Design notebook: a nanobody against L-rhamnose mutarotase

The target is L-rhamnose mutarotase from Burkholderia orbicola, an enzyme that interconverts the two ring forms of the sugar L-rhamnose. The binder is a nanobody. Every structure and every ranking here came from a structure prediction model; nothing was measured in an assay.

Target sequence: METIAFRMHLHPGKRDEYRRRHDAIWPELADALRAAGISDYWIFLDDDTHHLFAVLKRPADHRIAQLAETDVMRRWWAYMADLMATGPDGRPVEKALEPMFHLE

Starting design: QVQLQESGGGLVQAGGSLRLSCAASGSTDRINSMGWYRQAPGKEREFVAGITSSGSTDYADSVKGRFTISRDNDTVYLQMNSLKPEDTAVYYCAAEDKSSLRLAAGWDYWGQGTQVTVSS

Computed backbone of the complex, before any changes:
Amino acid sequence: METIAFRMHLHPGKRDEYRRRHDAIWPELADALRAAGISDYWIFLDDDTHHLFAVLKRPADHRIAQLAETDVMRRWWAYMADLMATGPDGRPVEKALEPMFHLE
Amino acid sequence: QVQLQESGGGLVQAGGSLRLSCAASGSTDRINSMGWYRQAPGKEREFVAGITSSGSTDYADSVKGRFTISRDNDTVYLQMNSLKPEDTAVYYCAAEDKSSLRLAAGWDYWGQGTQVTVSS
């Protein structure tokens, strides 16, 4: 299992709606995330900068590349696109974060 | 830099078999999972089969029982049996970089594709 982290960018004023949509996450999406090997998935908001910090665990045997191309994942990103910065294909803009310290 | 090169495509009669190969070159120690996608004329690219670095496999429902994905280090194969005219498509090899630390990145590397044509 490894931990990865990345940063996304929420539009100003969209905090409550972002949370509400995740509180009502589609069961099919939750199942797809777990099937890809994702666990301990957290998204934190720094409301001063509107940065969203995602942290998750994945095994070496994960299927995240395949997940990103599935219909349910693409539909979720399209559904969320009005709340956050996206690239030309409607996927969230993500900045990979490097691990700097891990205490066991 | 990872580069993927497919081979083994061609014309085959329905009911026949074909074996595709995809060789990776370059920084291949960075490769995690590999897979096959296909695209028929006028259709979206669709998942066919995937294999992880540990050998776990996954298949689209339309090919289960007929297609087998396998992997030998940096080469991935797709054995296609009992081929049907609807299997006609360009088949693409894809690979994931281990250093991908993002959810939305998808597959990092794609081949140029190889044509498979199944005649009735």

In the predicted complex, the starting nanobody lay across a helix, a strand edge and nearby loops of the target. Its CDR3 supplied the greasy contacts: L101 against the target's I4, L103 against F6 and Y41, and W107 along A65, Q66 and E69. Its CDR2 was polar and faced the target's loop from A60 to R63, with T52 and S54 hydrogen-bonded to D61 and D58 paired with R63. From the framework, Y37 and F47 rested on the target's E69 and Q66, while E44 formed a salt bridge with R74. This design was the first incumbent, and each candidate below was compared with the incumbent of its moment.

1. The first candidate carried S54Y + L103K. In CDR2, S54 had hydrogen-bonded to the target's D61; in CDR3, L103 had nestled against F6 and Y41, its backbone bonded to E94. The candidate was far inferior by the score, and the incumbent stayed. The model could not place the complex with confidence, so no new contacts can be read. Lysine's charge probably suits the greasy surroundings of 103 poorly, though S54Y may share the blame.

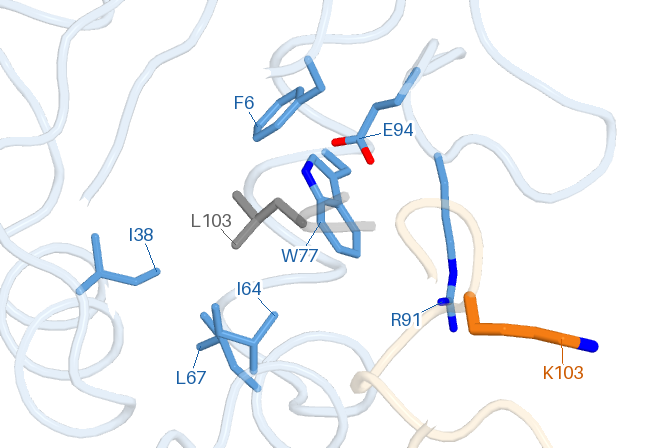
Close-up of L103K laid onto the earlier design's pose, with the old side chain gray, the new one orange, and the target's F6, I38, I64, L67, W77, R91 and E94 blue. Dashes in these pictures mark polar contacts in a single prediction; the description keeps to bonds found in a majority of the models.

2. The next candidate carried the single mutation D58Y. The CDR2 residue D58 had a salt bridge with the target's R63 and a hydrogen bond to Q66. The candidate ranked better and became the incumbent, so Y58 was carried forward. Y58 lay against both R63 and Q66; nearby, the binder's S53 gained a hydrogen bond to the backbone of A60, while N32 lost its own. The broad aromatic ring probably covered R63 and Q66 well enough to outweigh the lost charge pair.

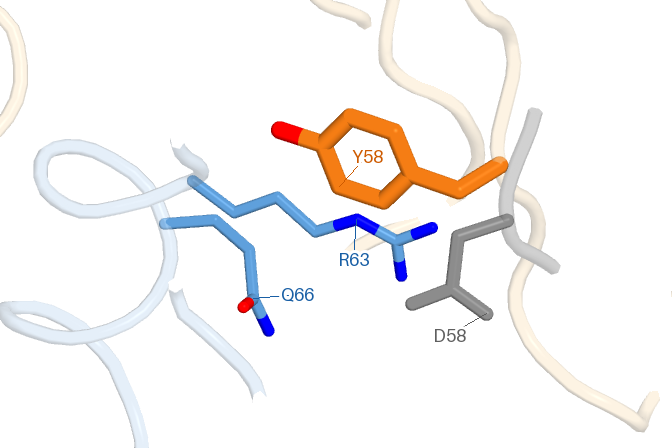
Close-up of D58Y with the target's R63 and Q66.

3. S99D came next, in CDR3. S99 had no lasting contact with the target. This candidate ranked far worse, and the incumbent was kept. D99 made no lasting contact either; the one recorded change was that the binder's W107 no longer rested on the target's E69. That seems too little to explain so large a drop, and the cause stays open.

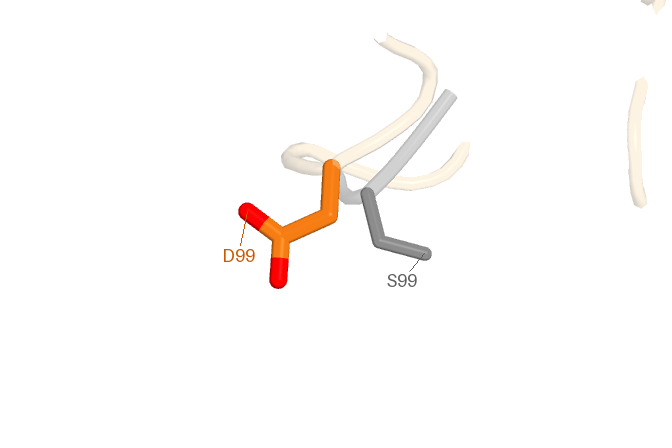
Close-up of S99D, with no target residue close enough to be drawn.

4. This candidate combined S54W + L103F. S54 now sat only at the edge of the target's D61, while L103 still rested on F6 and Y41 with its backbone bonded to E94. By the score it was far inferior, and neither mutation was kept. Again the model gave no trustworthy placement. Both replacements are much bulkier, and the site may lack room for one or both; the pair cannot be separated.

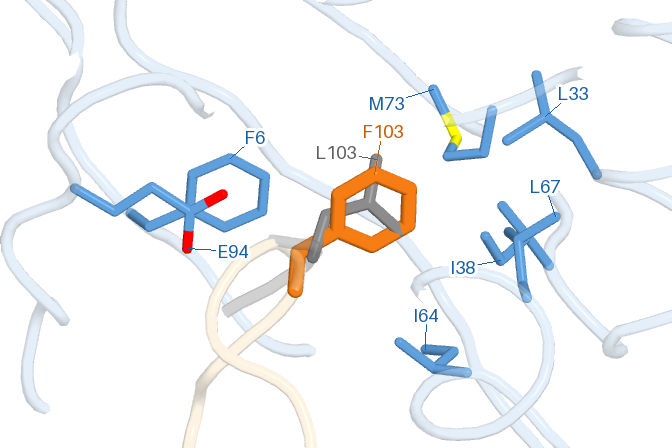
Close-up of L103F with the target's F6, L33, I38, I64, L67, M73 and E94.

5. S53E changed the CDR2 serine whose side chain hydrogen-bonded to the backbone of the target's A60. The candidate ranked worse, and S53 remained in the incumbent. E53 held no lasting contact with the target. The longer, charged side chain apparently could not replace the small serine's hydrogen bond.

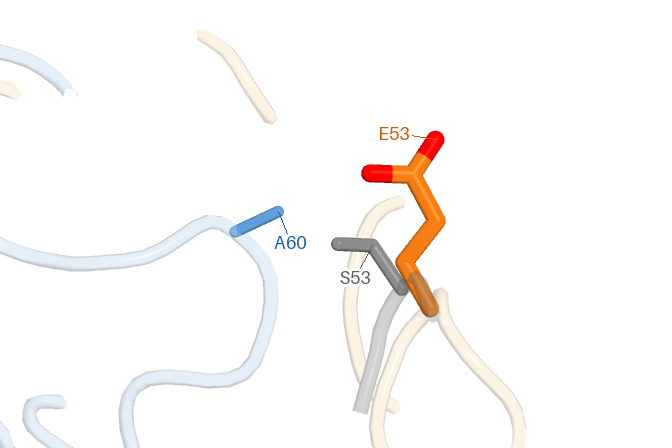
Close-up of S53E with the target's A60.

6. Here three CDR3 mutations came together: R102L + A104V + G106D. R102 had lain along the target's E94 and A96. A104 had fitted against W77, R91 and E94, with backbone hydrogen bonds to R91 and E94, and G106 had skimmed A65, A68, E69 and R91. The candidate was far inferior by the score and was dropped. With no reliable placement, the contacts cannot say which change did the harm; added bulk at the closely fitted A104 and G106 is one plausible cause.

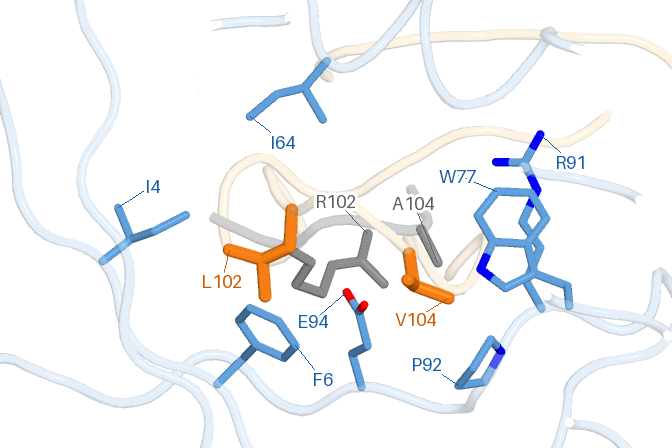
Close-up of A104V and R102L with the target's I4, F6, I64, W77, R91, P92 and E94.

7. G50D + L101F touched both CDR2 and CDR3. G50 had made no lasting contact, and L101 had rested on the target's I4. This candidate ranked far better, and both mutations entered the incumbent. D50 formed a salt bridge with R63 and lay against Q66, while F101 kept to I4. N32 regained its bond to the backbone of A60, the backbone of K98 bonded to R58, and Y58 let go of Q66. The new pairing of opposite charges at R63 likely helped, but this trial alone cannot divide the gain between the two mutations.

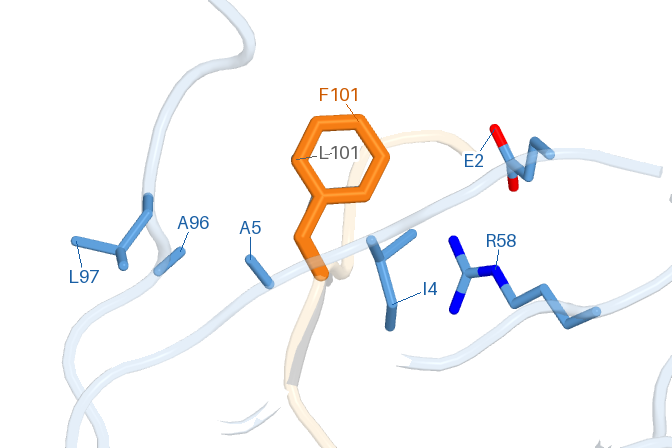
Close-up of L101F with the target's E2, I4, A5, R58, A96 and L97.

8. The following candidate carried E96L + R102T + L103I, all in CDR3. E96 had lain against the target's A65, R102 against E94 and A96, and L103 against F6 and Y41. The candidate was superior by the score and became the incumbent with all three mutations. L96 stayed on A65. T102 hydrogen-bonded to E94 and reached F6 as well as A96, while I103 also touched L56, I64 and W77 and kept its backbone bond to E94. The K98 bond to R58 was lost. Fuller greasy contact around 103 may explain the gain, though the three changes arrived together.

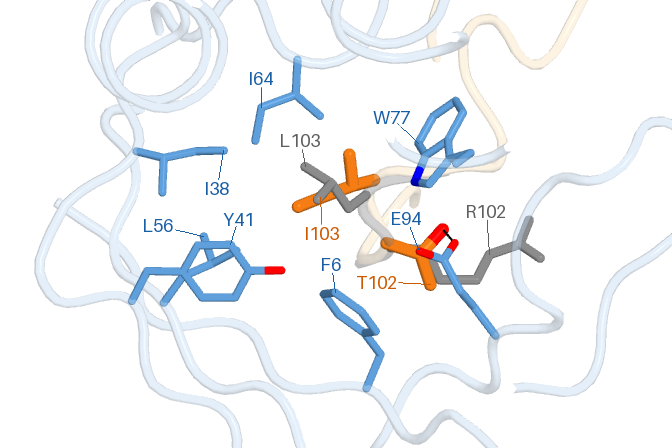
Close-up of L103I and R102T with the target's F6, I38, Y41, L56, I64, W77 and E94.

9. T52H + S56K + I103L was tried next. T52 had hydrogen-bonded to the target's D61, S56 had only grazed D61, and I103 had filled the pocket just described. This candidate ranked worse, and the incumbent held. H52 bonded to the backbone of A60 and K56 formed a salt bridge with D61, but S53 and S54 lost their hydrogen bonds, W107 left E69, and L103 no longer reached W77. The new charge pair apparently did not repay these combined losses.

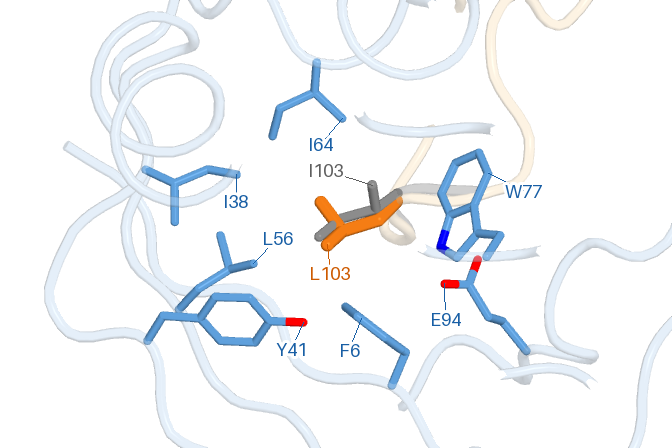
Close-up of I103L with the target's F6, I38, Y41, L56, I64, W77 and E94.

10. This candidate joined T52V + L96V + T102Y. T52 had bonded to the target's D61, L96 had rested on A65, and T102 had bonded to E94 while lying against F6 and A96. It was inferior by the score, so all three mutations were left out. V52 lay on D61 and R63 without a hydrogen bond, V96 only grazed H62 and A65, and Y102 covered E94, K95 and A96 but lost F6 and the bond to E94. Lost polar contacts and a shorter side chain at 96 are plausible joint causes.

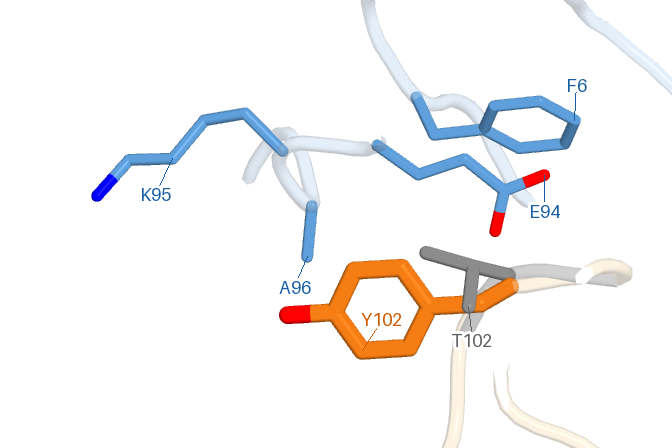
Close-up of T102Y with the target's F6, E94, K95 and A96.

11. F101L + T102R restored two residues of the starting design. F101 had rested on the target's I4, and T102 had its hydrogen bond to E94 and contacts with F6 and A96. The candidate ranked worse than the incumbent, which stayed as it was. L101 touched I4 and A96; R102 lay on E94 and A96 without the hydrogen bond or F6, and T52 lost its bond to D61. Opposite charge near E94 evidently did not guarantee a salt bridge, and the shares of the two mutations remain unknown.

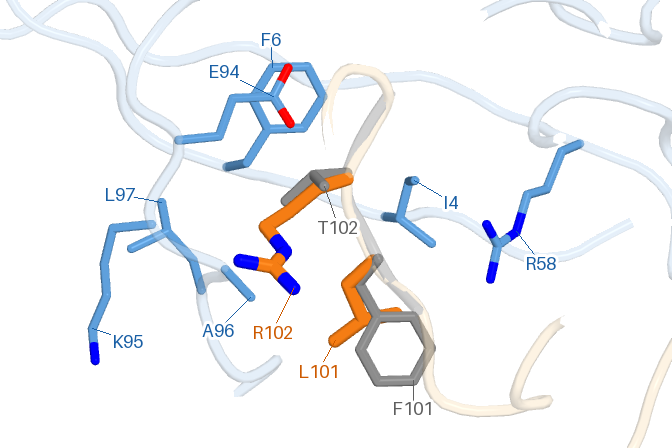
Close-up of T102R and F101L with the target's I4, F6, R58, E94, K95, A96 and L97.

12. Y58I + F101T + A104V followed. Y58 had lain on the target's R63, F101 on I4, and A104 against W77, R91 and E94, with backbone bonds to the last two. By the score this was far inferior, and it was set aside. I58 and T101 kept their neighbours, and S56 gained hydrogen bonds to R63. V104 added P92 but lost the backbone bond to E94, while I103 lost L56 and W77, and S53 lost A60. Valine's extra bulk may have disturbed this close fit, but two aromatic rings were removed as well.

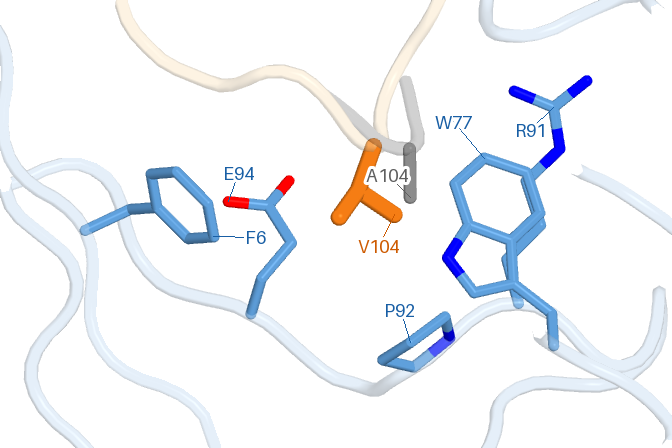
Close-up of A104V with the target's F6, W77, R91, P92 and E94.

13. W107L was tested alone. In CDR3, W107 had lain along the target's A65, Q66 and E69, its side chain hydrogen-bonded to the backbone of A65. The candidate ranked far worse, and W107 stayed. L107 touched only A65, and F47 and S53 lost their contacts. S33 and D50 gained hydrogen bonds to Q66, and W110 moved onto E69, without making up the difference. Leucine is smaller and cannot form a side-chain hydrogen bond, which probably accounts for much of the drop.

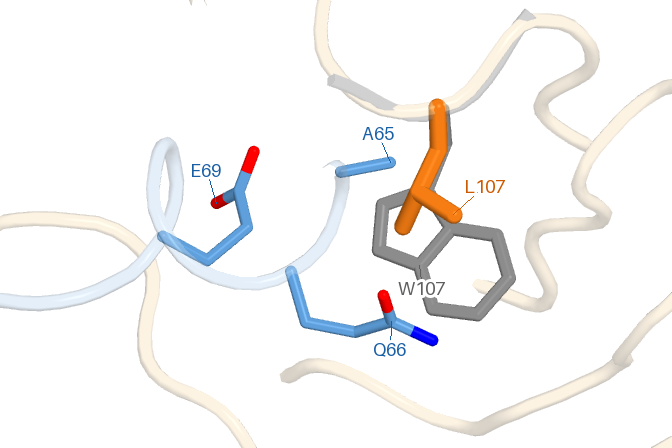
Close-up of W107L with the target's A65, Q66 and E69.

14. T102M + I103M + G106F came together in CDR3. T102 had bonded to the target's E94, I103 had filled the pocket around F6, L56, I64 and W77, and G106 had skimmed A65, A68 and R91. This one was far inferior by the score; the incumbent was unchanged. No dependable placement emerged. A large ring in place of glycine may have clashed, but the methionines could also have contributed.

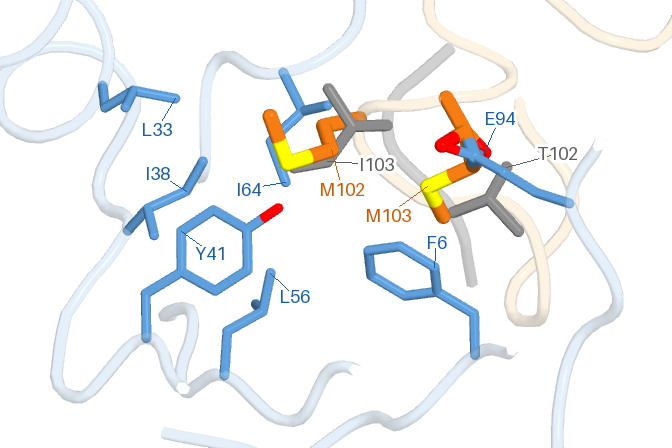
Close-up of I103M and T102M with the target's F6, L33, I38, Y41, L56, I64 and E94.

15. The next candidate held Y58H + F101W + G106L. Y58 had rested on the target's R63 and F101 on I4, with G106 passing close to A65, A68 and R91. It ranked far worse and was not kept. The model again offered no confident arrangement to examine. Added bulk at 101 and 106 is a possible cause, not an isolated one.

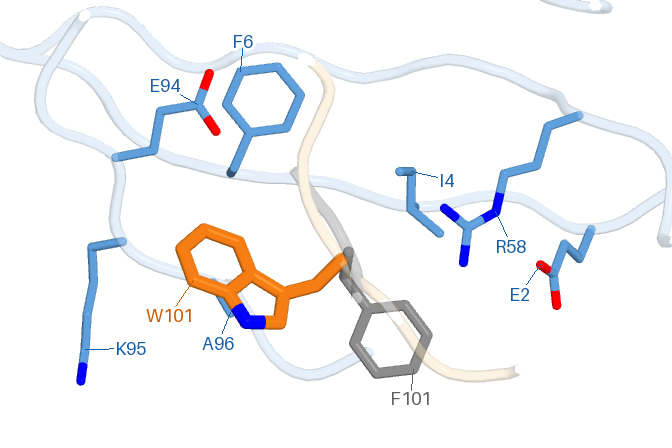
Close-up of F101W with the target's E2, I4, F6, R58, E94, K95 and A96.

16. D50S isolated one CDR2 position. D50 had its salt bridge with the target's R63. The candidate was inferior by the score, and D50 stayed in the incumbent. S50 hydrogen-bonded to Q66 instead. Serine has no charge to offer R63, and the new bond probably did not compensate.

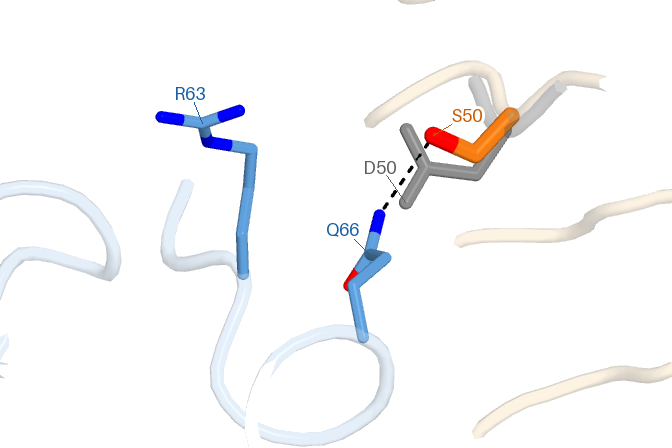
Close-up of D50S with the target's R63 and Q66.

17. S56H + W107L paired a CDR2 change with one already seen alone. S56 had merely grazed the target's D61, and W107 had its broad contact with A65, Q66 and E69. The candidate ranked far worse, leaving the incumbent in place. H56 did hydrogen-bond to D61, yet L107 kept only A65, and I103 lost W77. Since W107L alone had fallen just as heavily in rank, loss of the tryptophan is the likely main cause.

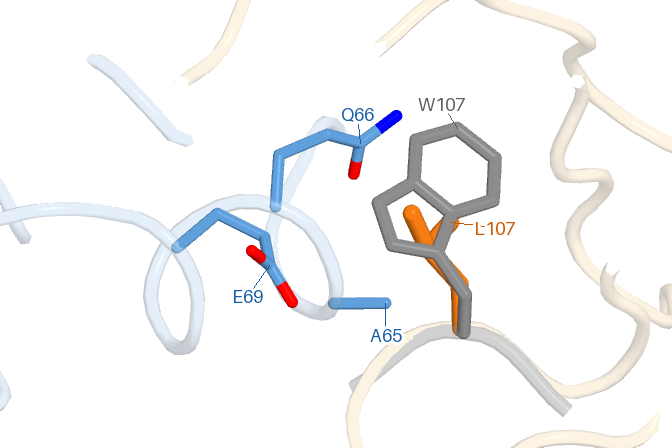
Close-up of W107L, in the candidate that also carried S56H, with the target's A65, Q66 and E69.

18. Y58R + A104V + A105K came next. Y58 had lain on the target's R63, A104 had its close contacts and backbone bonds to R91 and E94, and A105 had grazed those same two residues. By the score it was far inferior, and nothing was carried forward. R58 sat near R63, V104 again lost the backbone bond to E94, and the backbone of K105 bonded to R91. Like charges at R58 and R63 probably repelled each other, but the three mutations cannot be separated.

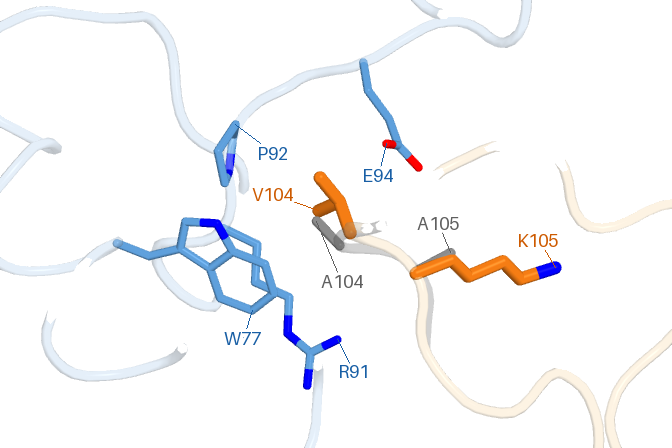
Close-up of A104V and A105K with the target's W77, R91, P92 and E94.

19. The last candidate, Y58D, put the starting residue back at 58. Y58 had rested on the target's R63. The candidate ranked worse, so Y58 was retained. D58 touched R63 and hydrogen-bonded to Q66, and D50 also bonded to Q66, but T52, S53 and W107 lost contacts with D61, A60 and E69. With D50 already supplying negative charge, a second acid probably added less than the aromatic ring.

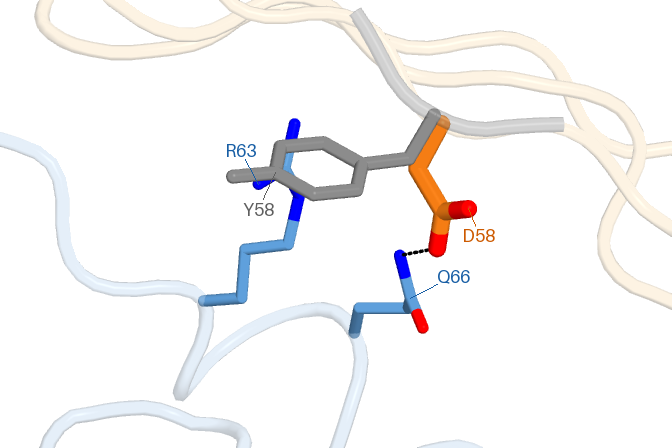
Close-up of Y58D with the target's R63 and Q66.

The incumbent from trial 8 was therefore the overall best. It differs from the start by G50D, D58Y, E96L, L101F, R102T and L103I, and it ranked far better than the start, with a confidently predicted interface.

Final design: QVQLQESGGGLVQAGGSLRLSCAASGSTDRINSMGWYRQAPGKEREFVADITSSGSTYYADSVKGRFTISRDNDTVYLQMNSLKPEDTAVYYCAALDKSSFTIAAGWDYWGQGTQVTVSS

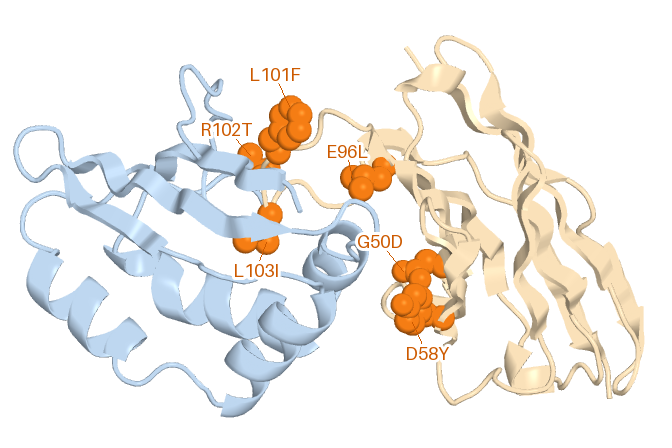
The whole final complex, with the target pale blue, the binder pale orange, and the side chains that differ from the start shown as orange spheres.

What this target wants from a binder, as far as the predictions show, is a greasy CDR3 beside a polar, partly acidic CDR2. They favor a large aromatic at 107, where tryptophan spans the target's A65, Q66 and E69; leucine there cost heavily even alone. At 103 they favor a compact, branched greasy side chain for the pocket lined by F6, Y41, L56, I64 and W77. Lysine, phenylalanine and methionine all appeared there in poor candidates, though never alone. Threonine at 102, leucine at 96 and phenylalanine at 101 belong to the best design, but their separate worth was not isolated.

Around the target's R63, the predictions favor an acid at 50 together with tyrosine at 58. Single mutations support both choices. Small polar residues at 52, 53 and 54 suit the loop at A60 and D61, with the clearest evidence at 53. It seems wise to avoid extra bulk at 104 and 106, a caution drawn only from combined mutations, and an acid at 99, for which the contacts give no clear reason. A new hydrogen bond or salt bridge is not enough by itself: several candidates gained one and still ranked worse, often while losing contacts elsewhere.